Q: The target is a sulfurtransferase from a Rhodospirillaceae bacterium: MKSIAPAAALKLITAKTAMMIDVREADEYDYENIPGSLLQSLSFFDAELFPDLKDKTLIIMCKAGMRSAAVIKQLEEVGYSDIYNLEGGIVAWEEAKFETEGKKYEALDYQI

The starting binder is a nanobody, numbered sequentially along its chain: EVQLVESGGGLVQAGGSLRLSCVASGIIFDDYGMAWYRQPPGNERDWVATIEDGRPYYADSVKGRFTVSRDNAKNTLYLQMNSLEPEDTATYYCWDNSSKIWGQGTLVTVSS

Co-folded model of the target and the binder:
Amino acid sequence: MKSIAPAAALKLITAKTAMMIDVREADEYDYENIPGSLLQSLSFFDAELFPDLKDKTLIIMCKAGMRSAAVIKQLEEVGYSDIYNLEGGIVAWEEAKFETEGKKYEALDYQI
Amino acid sequence: EVQLVESGGGLVQAGGSLRLSCVASGIIFDDYGMAWYRQPPGNERDWVATIEDGRPYYADSVKGRFTVSRDNAKNTLYLQMNSLEPEDTATYYCWDNSSKIWGQGTLVTVSS
């Protein structure tokens, strides 16, 4: 299974050469997500219903890399090969101080 | 140092049940989750089940038949396997995401 560090992933999504897929639950995504990522929760994941993106470079992410690894295994079974696990998920992304968005920042705005 | 030891494997007839255990030593379970994977003879390691923040996730091939759970007081991850099929024959591995380690595996053989 291929992995990609947050800094390298940021370069690819900024250059629009990769797509980021968030496989967390919808409430997690709503609270805090990586800008531009698409939600495809593992709990409802079906490789037959997943959009045909075999011609794209995909970065699959979750909280810490567990759920994204599970999705990647299922996508590899149906012929995906240019697919990467975001190392350490959104936790590592936040530790690198990269941008996130969501309801997390609405609460902060409200307090001021 | 963390070590993971799987047990509970063996020979079982189709339709039977087994309960696998994975005992962790040397570290306290955290929020980043644990998983079961399996490696069928002559094949790559496949995802089976993940538990993260008390939320279980299952591969389609095992949904409704397998149940993943953890007992944090015993530092133990479980996999209850019901309605076993010959296709479930594999070496089953435990994975801890925080320590990035695998167990040594326990063999499950399901005969017709």

All structures and shifts in binding here come from prediction, with nothing measured.

What happens when the binder takes F29D, R55K, N97G and S98E together?

A: The modelled interface holds about level, and the starting design remains the incumbent. In CDR2, R55 pairs with target D27, while K55 keeps the positive charge and pairs with target E25 instead. In CDR3, N97G gives up a hydrogen bond to the backbone of target A64 and most of its contact with target M66. Binder positions 29 and 98 have no lasting contact before or after.

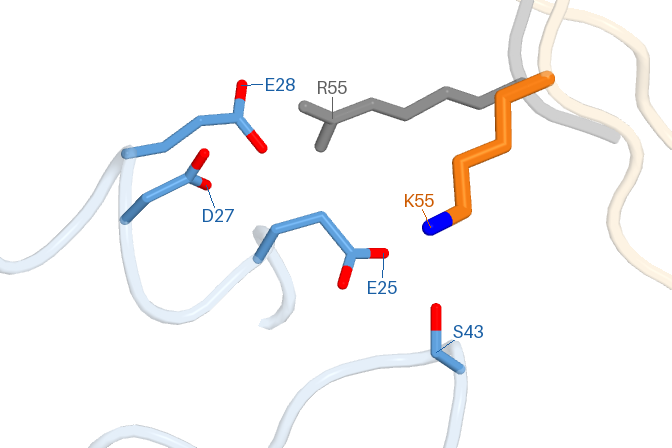
R55K is shown near target E25, D27, E28 and S43, with the old side chain gray, the new one orange and target residues blue. Only one of the repeated predictions is pictured each time, with dashes for its possible hydrogen bonds; a bond that most other predictions lack is treated as absent in the text.

Q: How about D53T, R55H, Y57W and N97M?

A: This variant is predicted to bind far worse. In the incumbent, binder D53 and R55 form salt bridges to target K63 and D27, while binder Y57 and N97 supply hydrogen bonds. The variant cannot be placed reliably, so its contacts are unknown. Losing the charge pairs may matter, but no single change can be blamed.

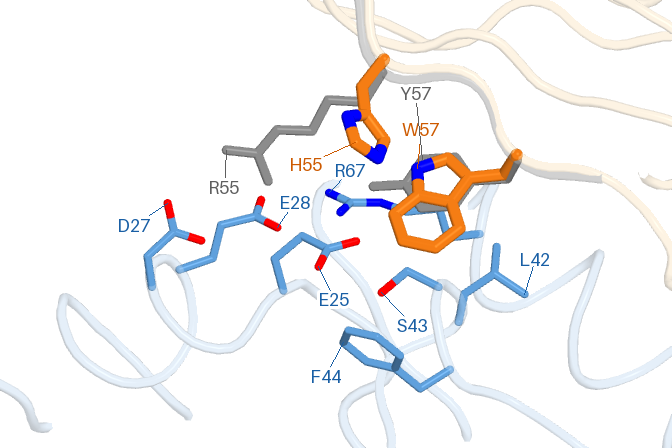
Y57W and R55H are overlaid on the incumbent's pose near target E25, D27, L42 and R67.

Q: What does Y57F do alone?

A: The modelled interface deteriorates sharply. Binder Y57, in CDR2, hydrogen-bonds to target E25 and R67 and rests against target L42, S43 and R67. Phenylalanine lacks only the hydroxyl, yet no dependable pose emerges, which suggests that the starting arrangement relies on those hydrogen bonds.

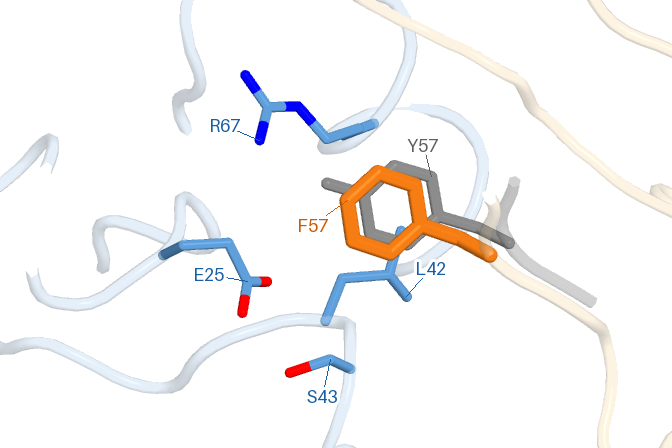
Y57F is shown with target E25, L42, S43 and R67.

Q: And Y57F together with D30E, D31Q and T50S?

A: The modelled interface improves, and this becomes the incumbent. Binder F57 keeps only the contact with target R67. In CDR1, D31 only grazes target K63, whereas Q31 lies against target V91; position 30 stays uninvolved. Binder S50 meets target M66, as threonine does.

Elsewhere, binder Y32 gains a hydrogen bond to target E95, and framework E44 and D46 gain salt bridges to target K73. Binder D46 no longer sits by the like-charged target E77, and binder W47 leaves target K73 and Q74. The nanobody seems to settle differently, making the hydroxyl dispensable, though the change responsible is not isolated.

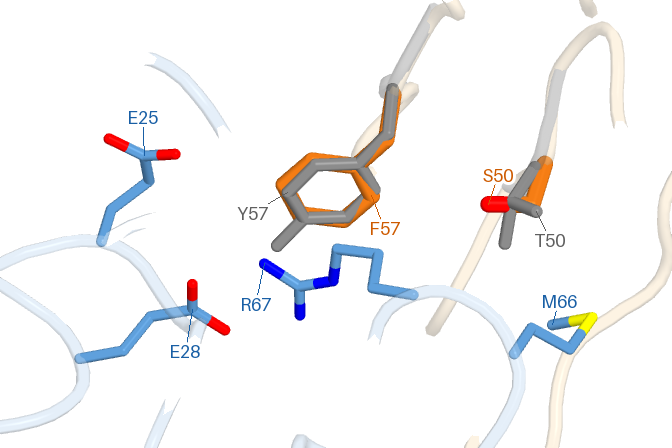
Y57F and T50S appear near target E25, E28, M66 and R67, with the old binder overlaid on the new pose.

Q: What comes of D53N?

A: It is predicted to bind much worse. Binder D53, in CDR2, forms a salt bridge with target K63. Asparagine is similar in size but neutral, and the variant finds no convincing placement, so the negative charge is probably what counts.

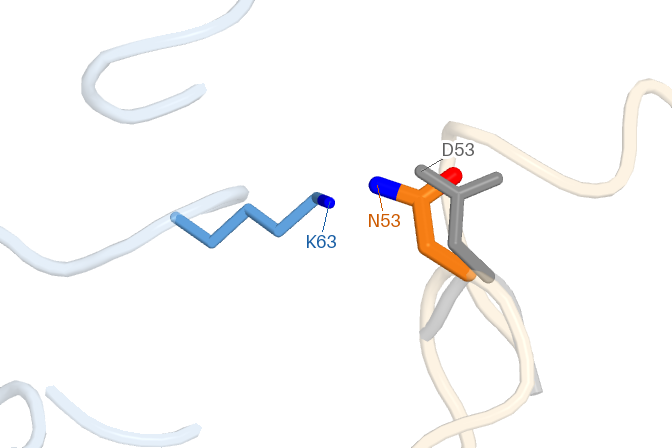
D53N is overlaid on the incumbent's pose beside target K63.

Q: What if F57Y puts the tyrosine back?

A: The modelled interface deteriorates, so F57 stays. Both rings lie against target R67, and the hydroxyl adds a hydrogen bond to target E28 without recovering its original partners. These contacts do not explain the decline, though the new bond might not repay the cost of stripping water from the polar groups.

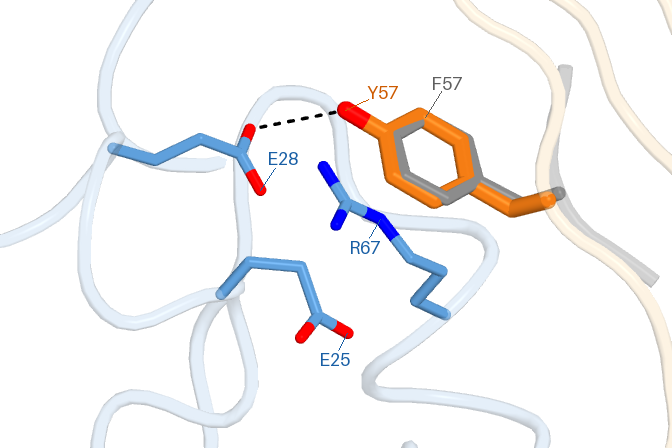
F57Y is shown with target E25, E28 and R67.

Q: How does M34L, in CDR1, fare?

A: It is predicted to bind better and is carried forward. Binder M34 only brushes target M66, and L34 has no persistent target contact. However, binder A35 now meets target M66, and binder F57 reaches target E28. The benefit looks indirect, perhaps because the branched leucine adjusts how its neighbours sit.

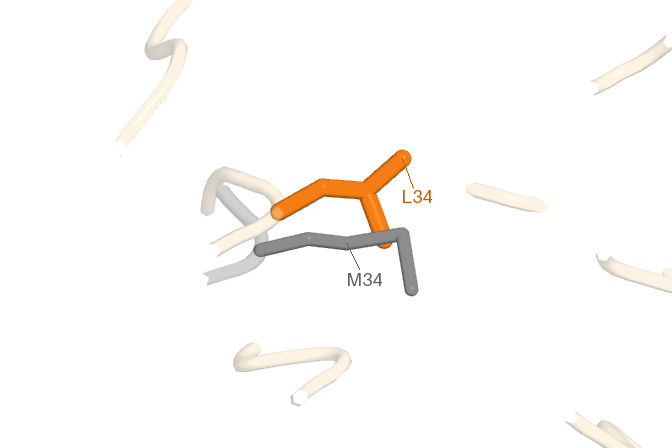
M34L is shown with no target residue close enough to draw.

Q: The next step combines Y32R, E52S, D53S and F57Y. What is the result?

A: The modelled interface deteriorates badly, leaving no trustworthy pose. The serines remove the charges with which binder E52 and D53 pair with target R67 and K63. Arginine replaces binder Y32, whose ring lies along target V91 and E95, and F57Y is unfavorable in an earlier step. Several losses may be adding up.

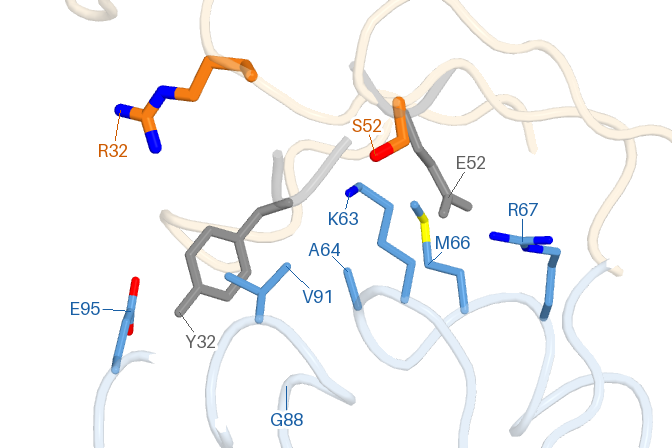
E52S and Y32R are overlaid on the incumbent's pose near target K63, R67, V91 and E95.

Q: What about Y32I with F57N?

A: Binding is predicted to be far worse. Isoleucine cannot reproduce the hydrogen bond from binder Y32 to target E95, and asparagine lacks the broad face that binder F57 offers target E28 and R67. The new contacts are uncertain, and the loss of either ring could be responsible.

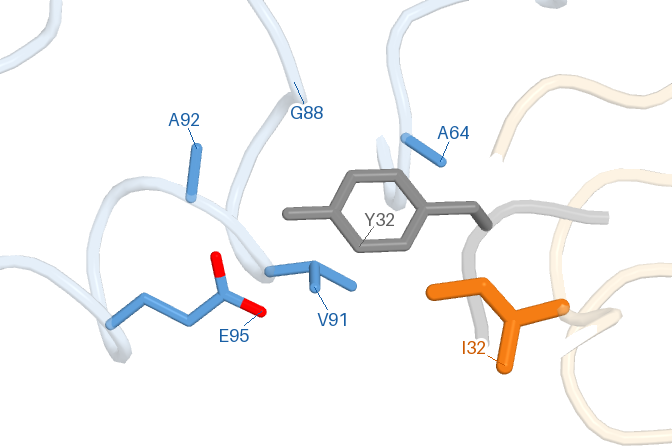
Y32I is overlaid on the incumbent's pose near target A64, V91 and E95.

Q: And R55L by itself?

A: The modelled interface deteriorates greatly. Binder R55 forms a salt bridge with target D27 and leans against target E28, whereas leucine makes no stable contact. This acidic patch appears to want a long, positive side chain, which also fits lysine being tolerated in the first step.

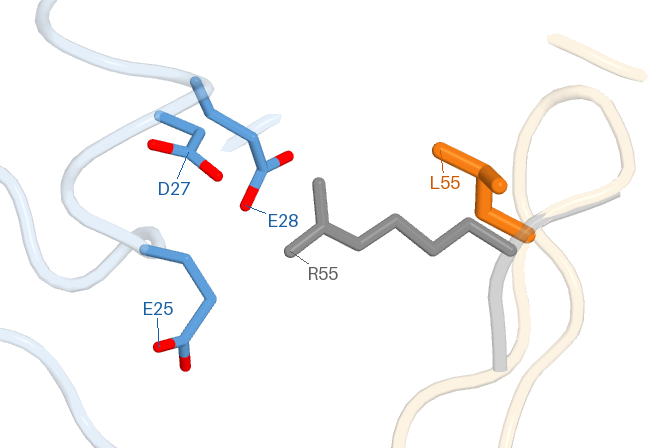
R55L is shown with target E25, D27 and E28.

Q: What does N97L do in CDR3?

A: The variant is predicted to bind much worse and has no reliable placement. Binder N97 hydrogen-bonds to the backbone of target A64 and touches target M66. Leucine's side chain cannot make that bond. Since glycine also loses it in the roughly neutral first step, nonpolar bulk in a polar spot may be part of the problem.

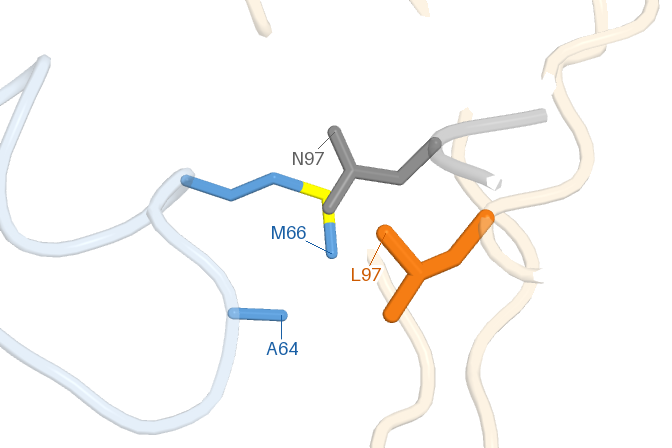
N97L is shown with target A64 and M66.

Q: How do F29D and S50D turn out?

A: The modelled interface improves, and both join the incumbent. Binder D50 sits against target M66, just as serine does. Binder position 29 goes from no regular contact to lying near the like-charged target E95, and binder F57 loses touch with target E28. The contacts do not account for the gain, and neither change can claim it alone.

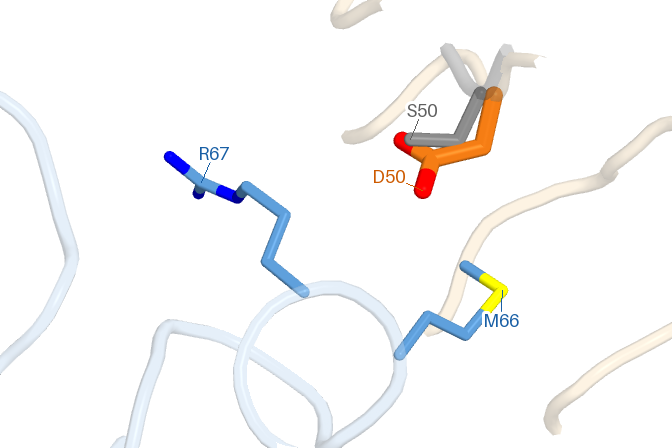
S50D is shown with target M66 and R67.

Q: What follows from D50R and D53E?

A: The pair is predicted to bind far worse, with no clear pose. In the incumbent, binder D50 touches target M66 and binder D53 pairs with target K63. Arginine may crowd the former site or repel the nearby target R67, while glutamate keeps its charge but may reach too far. This step cannot separate the two effects.

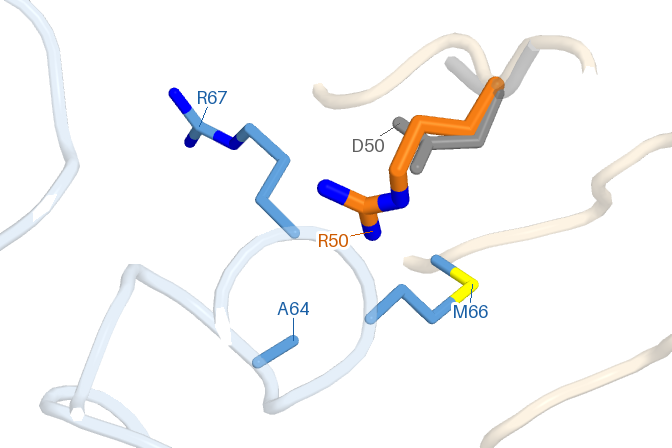
D50R is overlaid on the incumbent's pose near target A64, M66 and R67.

Q: And Q31D, D50T, F57Y and S99R?

A: The modelled interface deteriorates markedly. Binder positions 31 and 50 still meet target V91 and M66, respectively, and position 99 remains out of steady contact. Binder Y57 keeps target R67 and adds a hydrogen bond to target E28. Meanwhile, binder D53 and R55 lose their close packing with target K63 and E28, so CDR2 may fit less snugly.

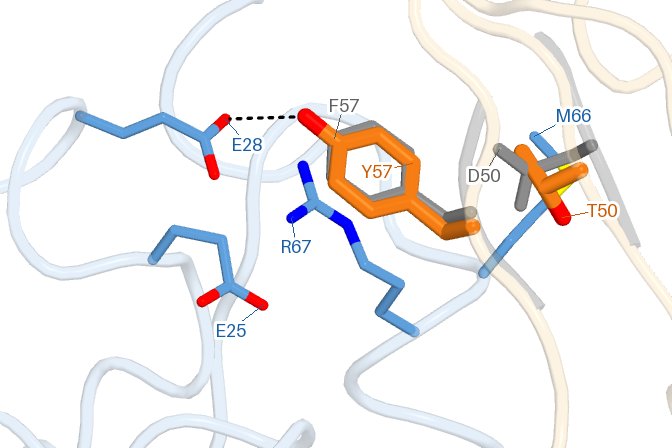
F57Y and D50T are shown with target E25, E28, M66 and R67.

Q: What happens with Y32E and F57I?

A: This design is predicted to bind much worse, and its position on the target is unresolved. Binder Y32 spans target A64, V91 and E95 and hydrogen-bonds to the last, so glutamate there could bring two negative charges together. Isoleucine also removes the flat ring lying against target R67. Either could contribute.

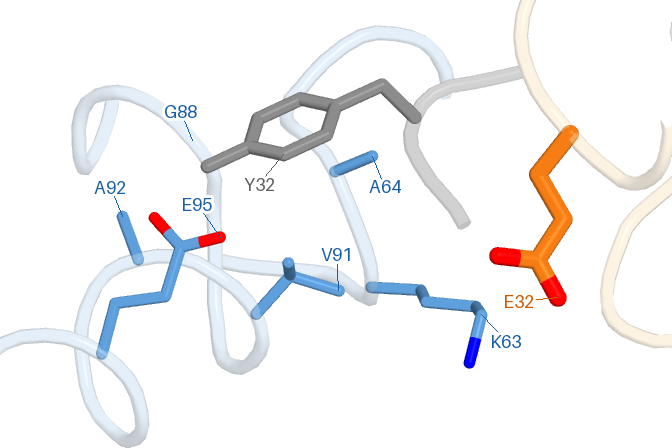
Y32E is overlaid on the incumbent's pose near target A64, V91 and E95.

Q: How about Q31N, Y32R, E52T and F57Y?

A: The modelled interface deteriorates severely. Binder Q31 and Y32 both contact target V91, while binder E52 lies against target K63 and M66 and pairs with target R67. Threonine lacks glutamate's reach and charge. Arginine might in principle pair with target E95, but no credible pose supports that, and the four effects remain entangled.

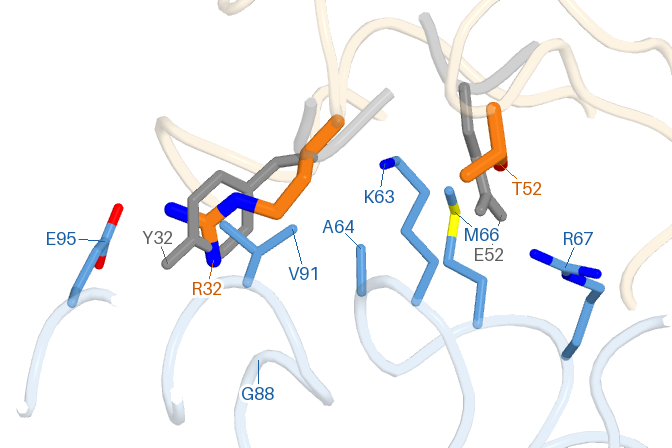
Y32R and E52T are overlaid on the incumbent's pose near target K63, R67, V91 and E95.

Q: What do E52F and R55Q give?

A: They give a variant predicted to bind far worse. Both replacements are neutral, ruling out the salt bridges from binder E52 to target R67 and from binder R55 to target D27. No new contacts can be assigned with confidence, but the result fits a need for matched charges along CDR2.

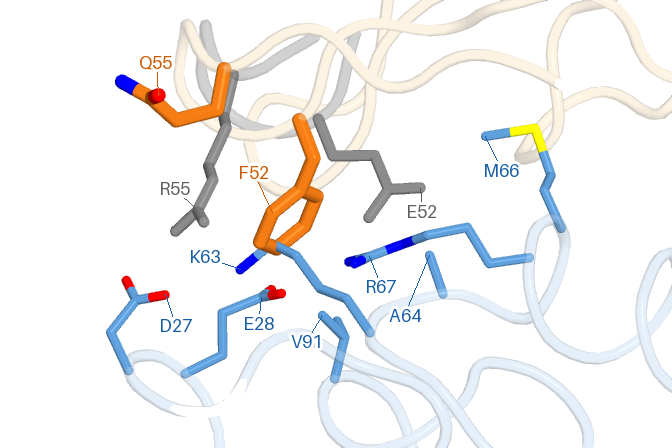
E52F and R55Q are overlaid on the incumbent's pose near target D27, E28, K63 and R67.

Q: What is the effect of G33L in CDR1?

A: The modelled interface deteriorates steeply. Binder G33 scarcely reaches target M66, while leucine presses against it. However, binder Q31 and Y32 both lose target V91, and moving binder D29 away from target E95 does not compensate. The added bulk probably displaces the loop.

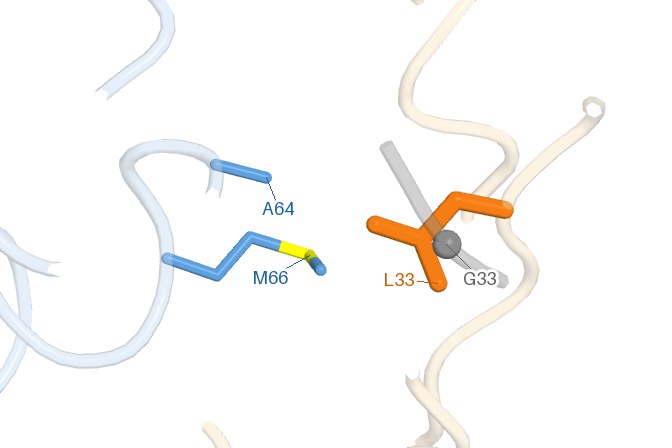
G33L is shown with target A64 and M66.

Q: And F57L with N97D?

A: This combination is predicted to bind much worse and yields no firm pose. Leucine removes the aromatic face against target R67. Aspartate lacks the amide with which binder N97 probably donates its hydrogen bond to the backbone of target A64, and it would put a charge beside target M66. How the loss divides between them is unknown.

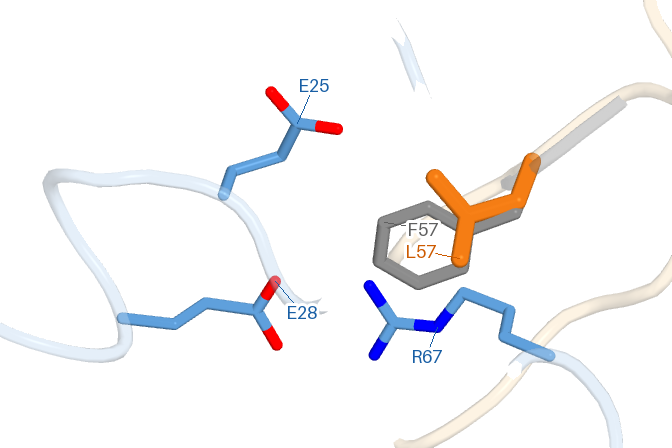
F57L is overlaid on the incumbent's pose near target E25, E28 and R67.

Q: Which design comes out best overall?

A: The incumbent, carrying F29D, D30E, D31Q, M34L, T50D and Y57F, is predicted to bind far better than the start, and its interface is modelled with confidence. Its sequence is: EVQLVESGGGLVQAGGSLRLSCVASGIIDEQYGLAWYRQPPGNERDWVADIEDGRPFYADSVKGRFTVSRDNAKNTLYLQMNSLEPEDTATYYCWDNSSKIWGQGTLVTVSS

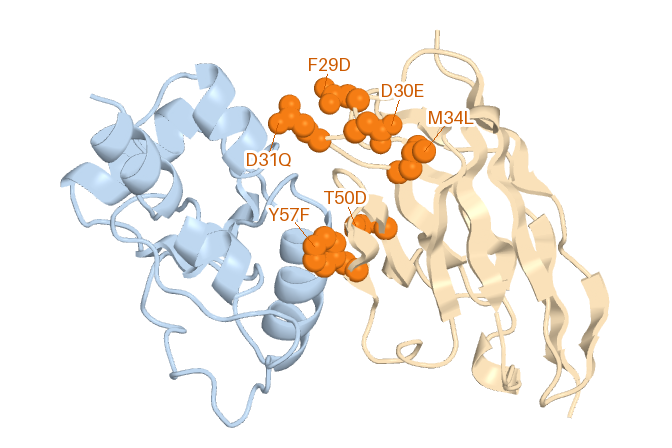
The whole final complex shows the target in pale blue, the binder in pale orange and side chains that differ from the start as orange spheres.

Q: What does this target want from a binder?

A: The predictions favor matched charges in CDR2: binder E52 and D53 for target R67 and K63, and a positive residue at binder position 55 for the acidic patch around target D27. Single changes support this most directly at 53 and 55. They also favor binder Y32 against target V91 and E95, and binder F57 against target R67. The tyrosine at 32 is never changed alone, and the preference at 57 depends on context, since the starting design favors tyrosine.

Around target M66, the favored design has compact binder residues G33, A35 and D50, plus N97, which bonds to the backbone of target A64. Binder Q31 adds contact with target V91, and binder L34 seems to help indirectly. In the framework, E44, D46 and R45 engage target K73, the last through a backbone hydrogen bond, while binder W47 covers target L42, R67 and A70.

The predictions argue against neutralizing the charges at binder positions 52, 53 and 55, removing the rings at 32 and 57, or putting a bulky nonpolar side chain such as leucine at 33 or 97.